Target, a carbohydrate-binding domain-containing protein: MAKDSQLVDPTILFRFEVRLLRHELKWTSRGLTLPESCRLPSFGALSGGPIFADLRVAWAPEGIGFTVKVAGKRAMPWCRDTRLDESDGVHLWIDTRNSPNIHRATQHCHRFLWLPAGGGPQRERPVARLVPINRARGNPKPIGDKTLQIHAAPKHDGYELSGLIPASAMTGYDPIDQPRMGFFYAVADRELGYQSLTLSDAFPVAEDPSLWGEAALISP

Starting nanobody, numbered sequentially: QVQLVESGGSLVQPGGSLRLSCAASGRTSSISAMGWFRQAPGKEREFVAAIELRLGLINYADSAKGRFTLSRDNTKNTVYLQMNSLKPDDTAVYYCAAARNTKGLYAPEQYDYWGQGTQVTVSS

Structure prediction before any mutation:
Amino acid sequence: MAKDSQLVDPTILFRFEVRLLRHELKWTSRGLTLPESCRLPSFGALSGGPIFADLRVAWAPEGIGFTVKVAGKRAMPWCRDTRLDESDGVHLWIDTRNSPNIHRATQHCHRFLWLPAGGGPQRERPVARLVPINRARGNPKPIGDKTLQIHAAPKHDGYELSGLIPASAMTGYDPIDQPRMGFFYAVADRELGYQSLTLSDAFPVAEDPSLWGEAALISP
Amino acid sequence: QVQLVESGGSLVQPGGSLRLSCAASGRTSSISAMGWFRQAPGKEREFVAAIELRLGLINYADSAKGRFTLSRDNTKNTVYLQMNSLKPDDTAVYYCAAARNTKGLYAPEQYDYWGQGTQVTVSS
């Protein structure tokens, strides 16, 4: 495989790799803070996809954490906890077995969805959920209502959001012995569009783990 | 560039079902979303449902949620709108549309390509 062709051709149907750096996942009343070195690329921009979100992701033995800063909005985020797939927010897909040859999700394939609002009687609370992957052959272990941690802060032109996925929320999470995972992200916004790890002409990436990228869990 | 052809419009009784199809051809690799809109006589074109093609994420108008299902054929550039529990209020010309970007998919002005429309009439 030619190294130069991978750097400039987002239509190559090989799995993209990202590096997730190990970082302390210190959760406070203001959520999580991650350094710029944890910032993930949007390879979709090479195919004309939008970039409106600064998404940072880190791993630790106790779980995976992220932050996102969304900017450039003129309207409030559109969020409904009864319409999760249609809401503004962050989608994370994780395959703890890193299975490049499966086309339908298994119990090791997770979809986590994070909304900056939409919960509660006035839709004021942020929402974090482990949700089913469409057409999956199996689903991960269910988790309790408060297992995922989320914090949202509105901003004049967007929002900041952070989340924590404890190891217990991920079936098969074993980052020391299995430091490679299937991984994909998207930041959805009705106003700004969809920012994602890659853009592809192939099958819906949300349903087919063979189309996800690969995360290498790196200890700096 | 991109051509869209709708089919499946028909006369149906209240409570009935219809399945609309929209086939895309031409430079289909340039489209990032496909959707359905409808226009009743004397009314503006209104959003029904749309799919973002890379992620497979689907958005519905409130009037369609729970009754209509948008899907696609993964081996073809074709989307379908399954319409159940049809009401006289659903009578309209239904248009397929495609967009090169995913910005504002509920808004007709964001769509670059349009089909000719297919008539759906719900009447006893």
């Amino acid at each position: 495989m030619a190294k130069d062709s991978q750097l400039v051709d987002p239509t190559i149907l090989f799995r993209f790799e990202v590096r997730l750096l190990r970082h302390e996942l210190k959760w406070t009343s203001r959520g999580l803070t991650l350094p710029e070195s944890c910032r993930l690329p949007s390879f979709g921009a090479l195919s004309g996809g939008p970039i409106f979100a600064d998404l940072r992701v880190a791993w630790a033995p106790e779980g995976i954490g992220f932050t996102v800063k969304v900017a450039g909005k003129r309207a409030m985020p559109w969020c409904r906890d009864t319409r999760l797939d249609e809401s503004d927010g962050v989608h994370l897909w994780i395959d703890t077995r890193n299975s490049p040859n499966i086309h339908r999700a298994t119990q090791h394939c997770h979809r986590f969805l994070w909304l900056p609002a939409g919960g509660g009687p006035q839709r004021e609370r942020p929402v974090a959920r482990l949700v089913p992957i469409n057409r999956a052959r199996g689903n991960p272990k269910p988790i309790g209502d408060k297992t995922l941690q989320i914090h949202a802060a509105p901003k004049h032109d967007g929002y900041e959001l952070s989340g924590l996925i404890p190891a217990s929320a991920m079936t098969g999470y074993d980052p020391i012995d299995q430091p490679r995972m299937g991984f994909f992200y998207a930041v959805a916004d009705r106003e700004l569009g969809y920012q994602s790890l890659t853009l592809s002409d192939a099958f819906p990436v949300a349903e087919d783990p063979s189309l996800w990228g690969e995360a290498a869990l790196i200890s700096p | 560039q991109v051509q869209l052809v709708e089919s499946g419009g028909s006369l149906v009784q209240p409570g009935g079902s219809l399945r609309l199809s929209c086939a895309a051809s031409g430079r289909t690799s340039s489209i990032s979303a496909m959707g359905w809109f409808r226009q009743a006589p004397g009314k503006e074109r209104e959003f029904v449902a749309a799919i973002e093609l890379r992620l497979g994420l689907i958005n519905y108008a409130d009037s369609a949620k729970g009754r209509f299902t948008l899907s696609r054929d993964n081996t073809k550039n074709t989307v379908y709108l399954q319409m159940n529990s049809l009401k006289p209020d659903d009578t309209a010309v239904y248009y397929c549309a495609a967009a090169r970007n995913t910005k504002g998919l509920y808004a007709p002005e964001q769509y670059d390509y349009w089909g000719q429309g297919t008539q759906v009439t719900v009447s006893s």

All structures and outcomes here are computed predictions, and none reflects a measured affinity.

## Design 1

Problem: The binder changes R to K at position 54 in CDR2 and P to A at position 108 in CDR3. R54 rests against target L199 and S200 and hydrogen-bonds to the S200 and V205 backbone, while P108 has no lasting contact. How does this compare with the start?

Solution: It underperforms in silico, so the start remains the best design so far. No reliable binding pose emerges, and neither change can be blamed individually.

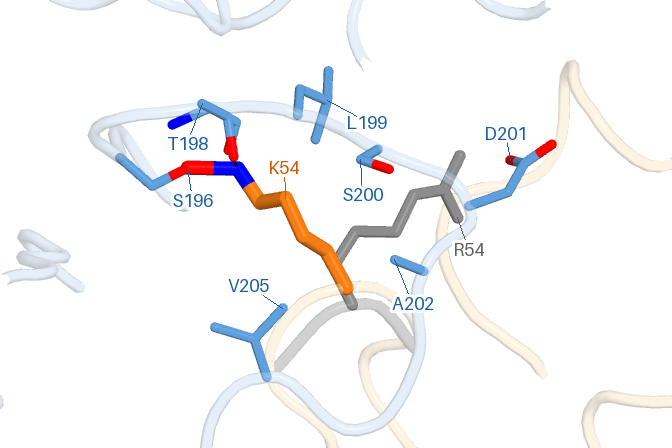
R to K at binder position 54 near target L199, S200 and V205, with the old side chain gray, the new one orange and target residues blue. In every panel, a dashed line is a polar contact in that particular model; the text counts only contacts that most of the models share.

## Design 2

Problem: What follows from S to F at position 29 in CDR1, with G to N at position 104 and Q to S at position 110 in CDR3? Binder S29 grazes target D201, G104 shares a backbone hydrogen bond with target R190, and Q110 has no consistent partner.

Solution: The combination is computed to be favorable, and all three changes carry forward. These positions keep the same contacts, which leaves the gain unexplained.

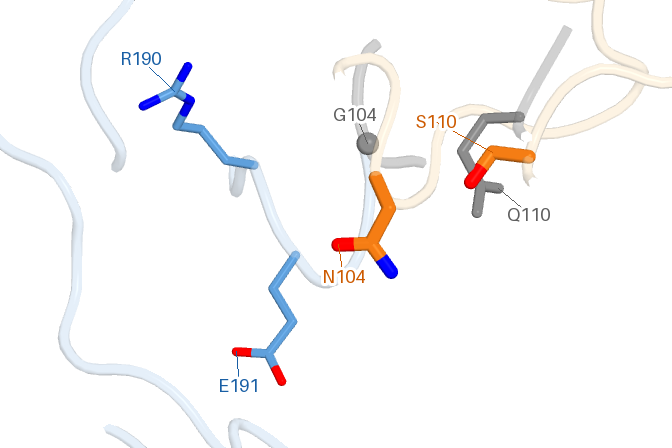
G to N at position 104 and Q to S at position 110, with target R190 and E191.

## Design 3

Problem: CDR2 changes R to H at position 54 and N to K at position 59. Binder R54 lies against target L199 and S200, while N59 touches target E86 and hydrogen-bonds to Y194. How does the pair fare?

Solution: It outperforms design 2 in silico, and both changes are kept. H54 adds contacts with target F184, T198 and V205 and hydrogen-bonds to the backbone of T198, S200 and V205. K59 bonds to target Y194 and the E86 backbone, though it sits near the like-charged R190. Binder L57 and R72 lose contact with target H91 and F203, respectively. A compact ring may fit position 54 better than arginine, but this comparison cannot divide the credit.

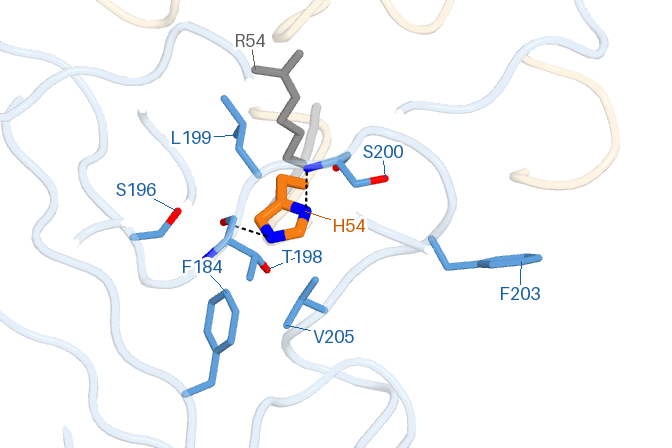
R to H at position 54, with target F184, T198, S200 and V205.

## Design 4

Problem: Binder Y106 in CDR3 lies against target R190 and hydrogen-bonds to it. What does Y to W at position 106 do?

Solution: The change is computed to be about neutral, and design 3 stays the best design so far. W106 still leans on R190 but lacks the hydrogen bond. This suggests that an aromatic face against the positively charged arginine matters more than the hydroxyl.

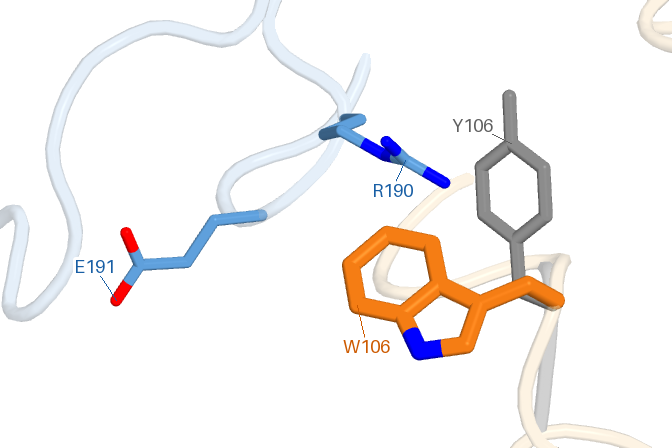
Y to W at position 106, with target R190 and E191.

## Design 5

Problem: The changes are I to L at position 31, T to I at position 102 and Y to Q at position 106. Binder I31 in CDR1 brushes target D201. In CDR3, T102 touches target G193 and Y194 and hydrogen-bonds to the Y194 backbone, while Y106 engages target R190. What is the result?

Solution: The design underperforms design 3 by a wide margin in silico and is dropped. It has no dependable pose. Losing threonine's hydroxyl or tyrosine's ring could contribute, but the effects are not separated here.

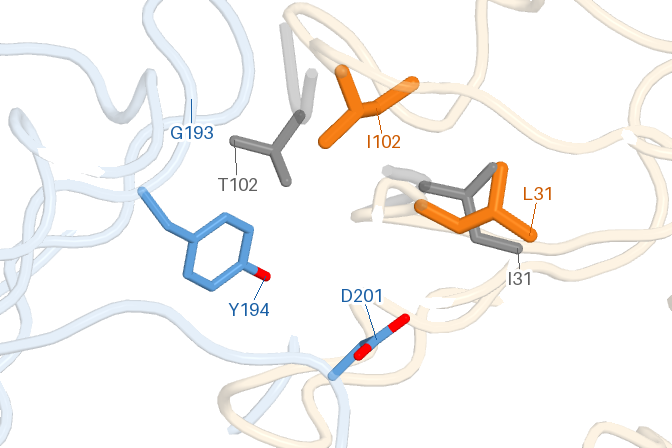
T to I at position 102 and I to L at position 31, laid onto the earlier pose with target G193, Y194 and D201.

## Design 6

Problem: Binder H54 sits among target F184, T198, L199, S200 and V205, hydrogen-bonding to the backbone there. How does H to F at position 54 compare?

Solution: It performs about level with design 3 in silico, so histidine stays. F54 touches the same residues without the hydrogen bonds, and binder R72 regains target F203. Ring shape may be what counts, or added nonpolar contact may offset the lost bonds.

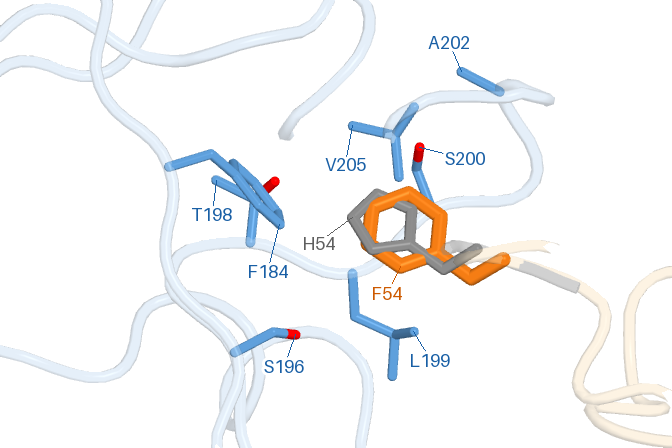
H to F at position 54, with target F184, T198, L199, S200 and V205.

## Design 7

Problem: In CDR2, binder E52 rests on target Y194, and H54 nestles between target F184 and the loop from T198 to V205. What happens with E to F at position 52 and H to M at position 54?

Solution: The pair is computed to be strongly unfavorable against design 3 and is discarded. F52 still meets target Y194, but binder K59 no longer lies against it. M54 trades target L199 and S200 for Y194, S196 and D201, and binder S32 gains a hydrogen bond to D201. Crowding around Y194 or the missing ring at position 54 may be responsible.

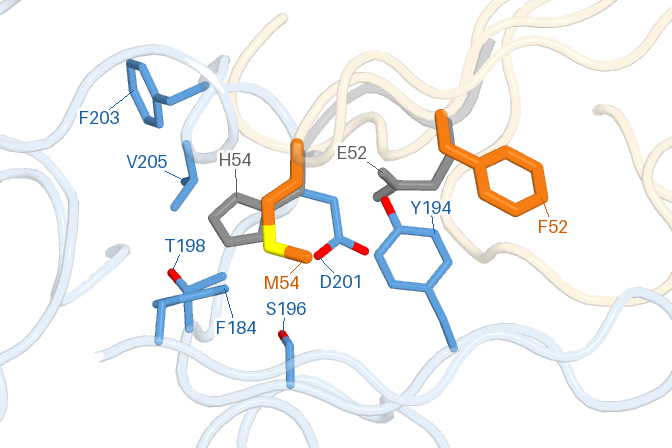
H to M at position 54 and E to F at position 52, with target F184, Y194, D201 and V205.

## Design 8

Problem: CDR2 changes H to R at position 54, L to F at position 55 and L to M at position 57. Binder H54 contacts target F184 and the T198 to V205 loop, L55 touches target W93, A186 and Y194, and L57 touches target D85 and Y194. How does the design fare?

Solution: In silico it greatly underperforms design 3, which stays in place. F55 and M57 reach more target residues, including F184 and H91 respectively, but R54 loses target F184 and the hydrogen bonds to T198 and S200. The poorer fit at position 54 is a plausible cause, although replacing the leucines may also matter.

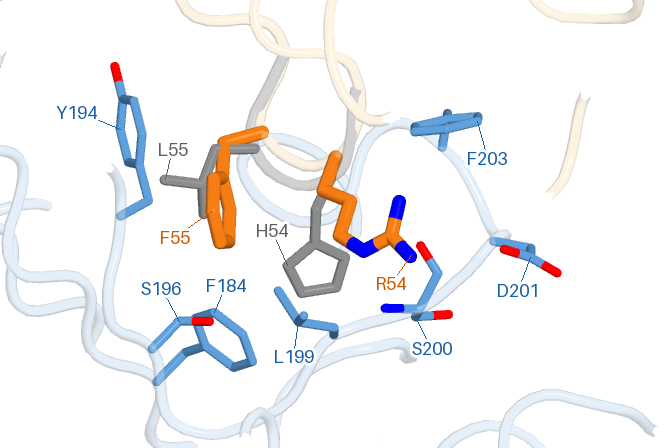
H to R at position 54 and L to F at position 55, with target F184, Y194, L199 and S200.

## Design 9

Problem: Binder L53 in CDR2 only skims target D201, F203 and P204, whereas T102 touches target G193 and Y194 and bonds to the latter's backbone. What comes of L to M at position 53 with T to V at position 102?

Solution: These changes are computed to be highly unfavorable, so design 3 stands. The binder cannot be placed with confidence. Valine resembles threonine in shape but has no hydroxyl, which points to a lost hydrogen bond without ruling out M53.

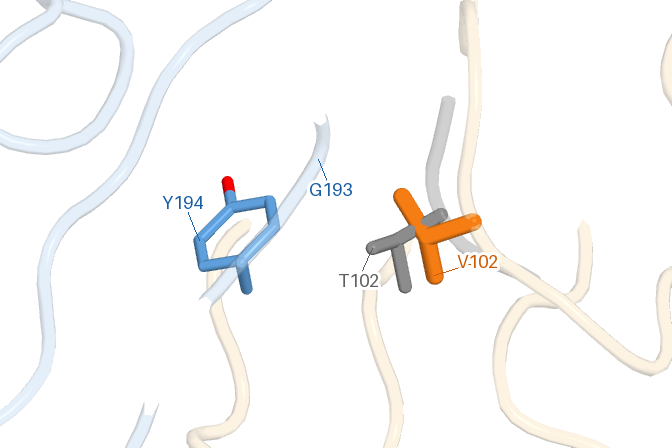
T to V at position 102, laid onto the earlier pose with target G193 and Y194.

## Design 10

Problem: Binder I31 makes only glancing contact with target D201. What is the effect of I to H at position 31?

Solution: This design outperforms design 3 in silico and becomes the best design so far. H31 settles against target G48 and L199. Binder I51 and R72 also pick up target F203, and H54 adds a hydrogen bond to the target A202 backbone. The gain probably reflects both the new CDR1 contacts and a better seated CDR2.

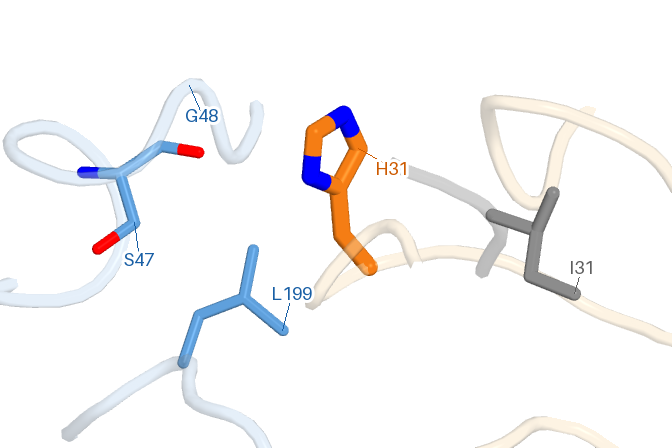
I to H at position 31, with the old binder laid onto the new pose beside target S47, G48 and L199.

## Design 11

Problem: The changes are S to I at position 30, E to D at position 52 and Y to H at position 106. The original residues contact target S200, Y194 and R190, respectively. How does this compare with design 10?

Solution: It underperforms severely in silico, and none of the changes is kept. With no trustworthy pose, the cause is uncertain. Added bulk at position 30, shorter reach at 52 and a smaller ring at 106 are all candidates.

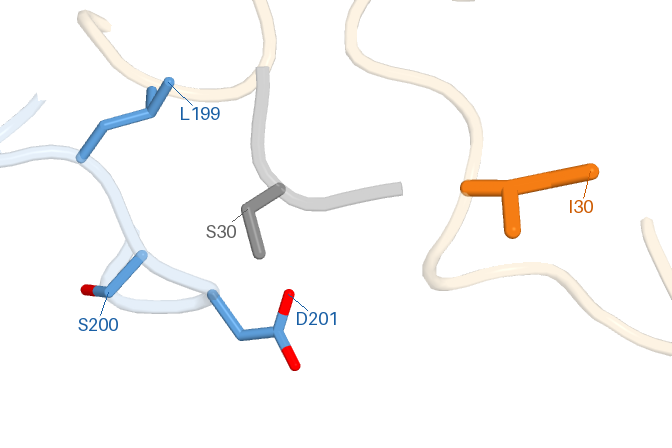
S to I at position 30, laid onto the earlier pose with target L199, S200 and D201.

## Design 12

Problem: Binder H54 now hydrogen-bonds to the target backbone at T198, S200, A202 and V205 and also touches L199. What does H to R at position 54 do alone?

Solution: The change is computed to be strongly unfavorable, and design 10 is retained. R54 keeps the S200 contact and V205 backbone bond and adds a bond to target S196, but loses those to T198, S200 and A202. Binder I51 and L55 also part from target F203 and W93, respectively. Since phenylalanine is tolerated in design 6, the site seems to prefer a ring to a long, charged chain.

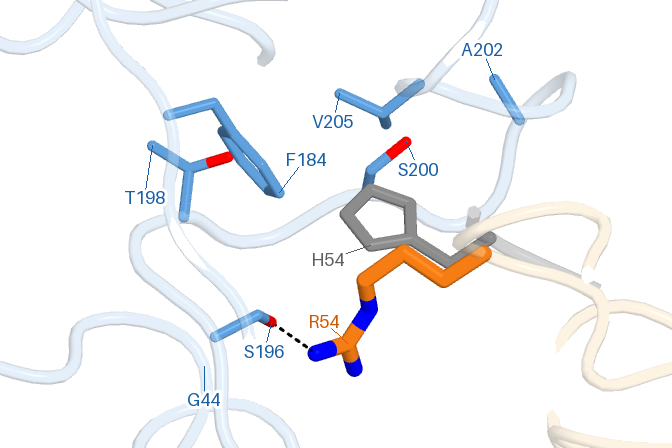
H to R at position 54, with target S196, T198, S200, A202 and V205.

## Design 13

Problem: CDR3 changes T to Q at position 102 and K to E at position 103. Binder T102 touches target Y194 and bonds to its backbone, and K103 lies along target L192. What is the outcome?

Solution: The pair heavily underperforms design 10 in silico and is set aside. No convincing pose is found. Glutamine may be too long to reproduce threonine's hydrogen bond, but the charge reversal at position 103 could also contribute.

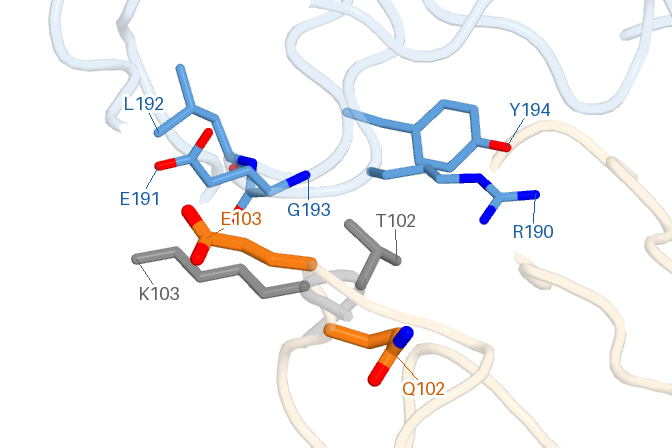
K to E at position 103 and T to Q at position 102, laid onto the earlier pose with target R190 through Y194.

## Design 14

Problem: Binder Y106 still rests on target R190 and hydrogen-bonds to it. How does Y to Q at position 106 fare by itself?

Solution: It is computed to be very unfavorable, and tyrosine stays. The pose becomes unreliable. Glutamine can form hydrogen bonds but lacks the broad ring shared by tyrosine and tryptophan, so aromatic contact with R190 is the likely requirement. This loss could also account for design 5.

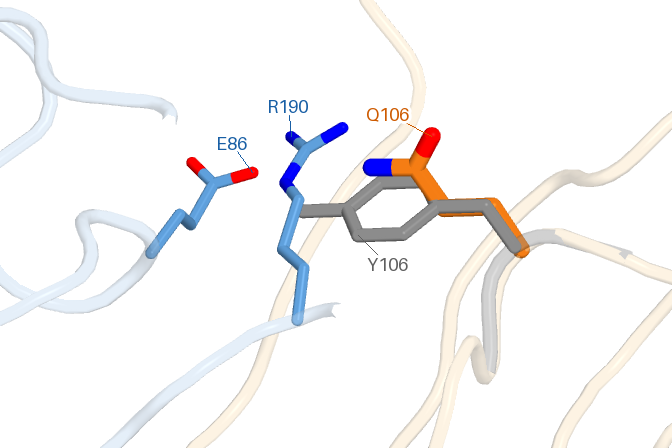
Y to Q at position 106, laid onto the earlier pose with target E86 and R190.

## What the predictions favor

Design 10 is the best overall, far outperforming the start in silico with a confidently predicted interface: QVQLVESGGSLVQPGGSLRLSCAASGRTFSHSAMGWFRQAPGKEREFVAAIELHLGLIKYADSAKGRFTLSRDNTKNTVYLQMNSLKPDDTAVYYCAAARNTKNLYAPESYDYWGQGTQVTVSS

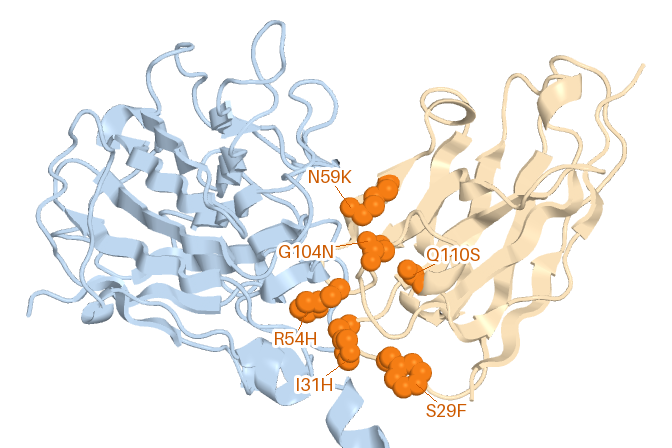
The final complex, with the target pale blue, the binder pale orange and side chains that differ from the start as orange spheres.

The predictions favor a ring, histidine or phenylalanine, at binder position 54 against the target's T198 to V205 loop. They also favor a large aromatic, tyrosine or tryptophan, at position 106 against target R190, and histidine over isoleucine at position 31 beside target G48 and L199.

Around target Y194 and its neighbors, they support keeping binder E52, the nonpolar L55 and L57, K59, the small hydrogen-bonding T102 and K103, though this evidence comes only from combined changes. Binder F29, N104 and S110 likewise earn credit only as a group. Framework Y60, D62 and K65 supply polar contacts to target R83 and E86 and remain untested.

The clearest things to avoid are arginine at binder position 54 and glutamine at position 106. Other long, flexible chains at position 54 and replacements for E52 or T102 also call for caution, as every design carrying them is computed to be unfavorable.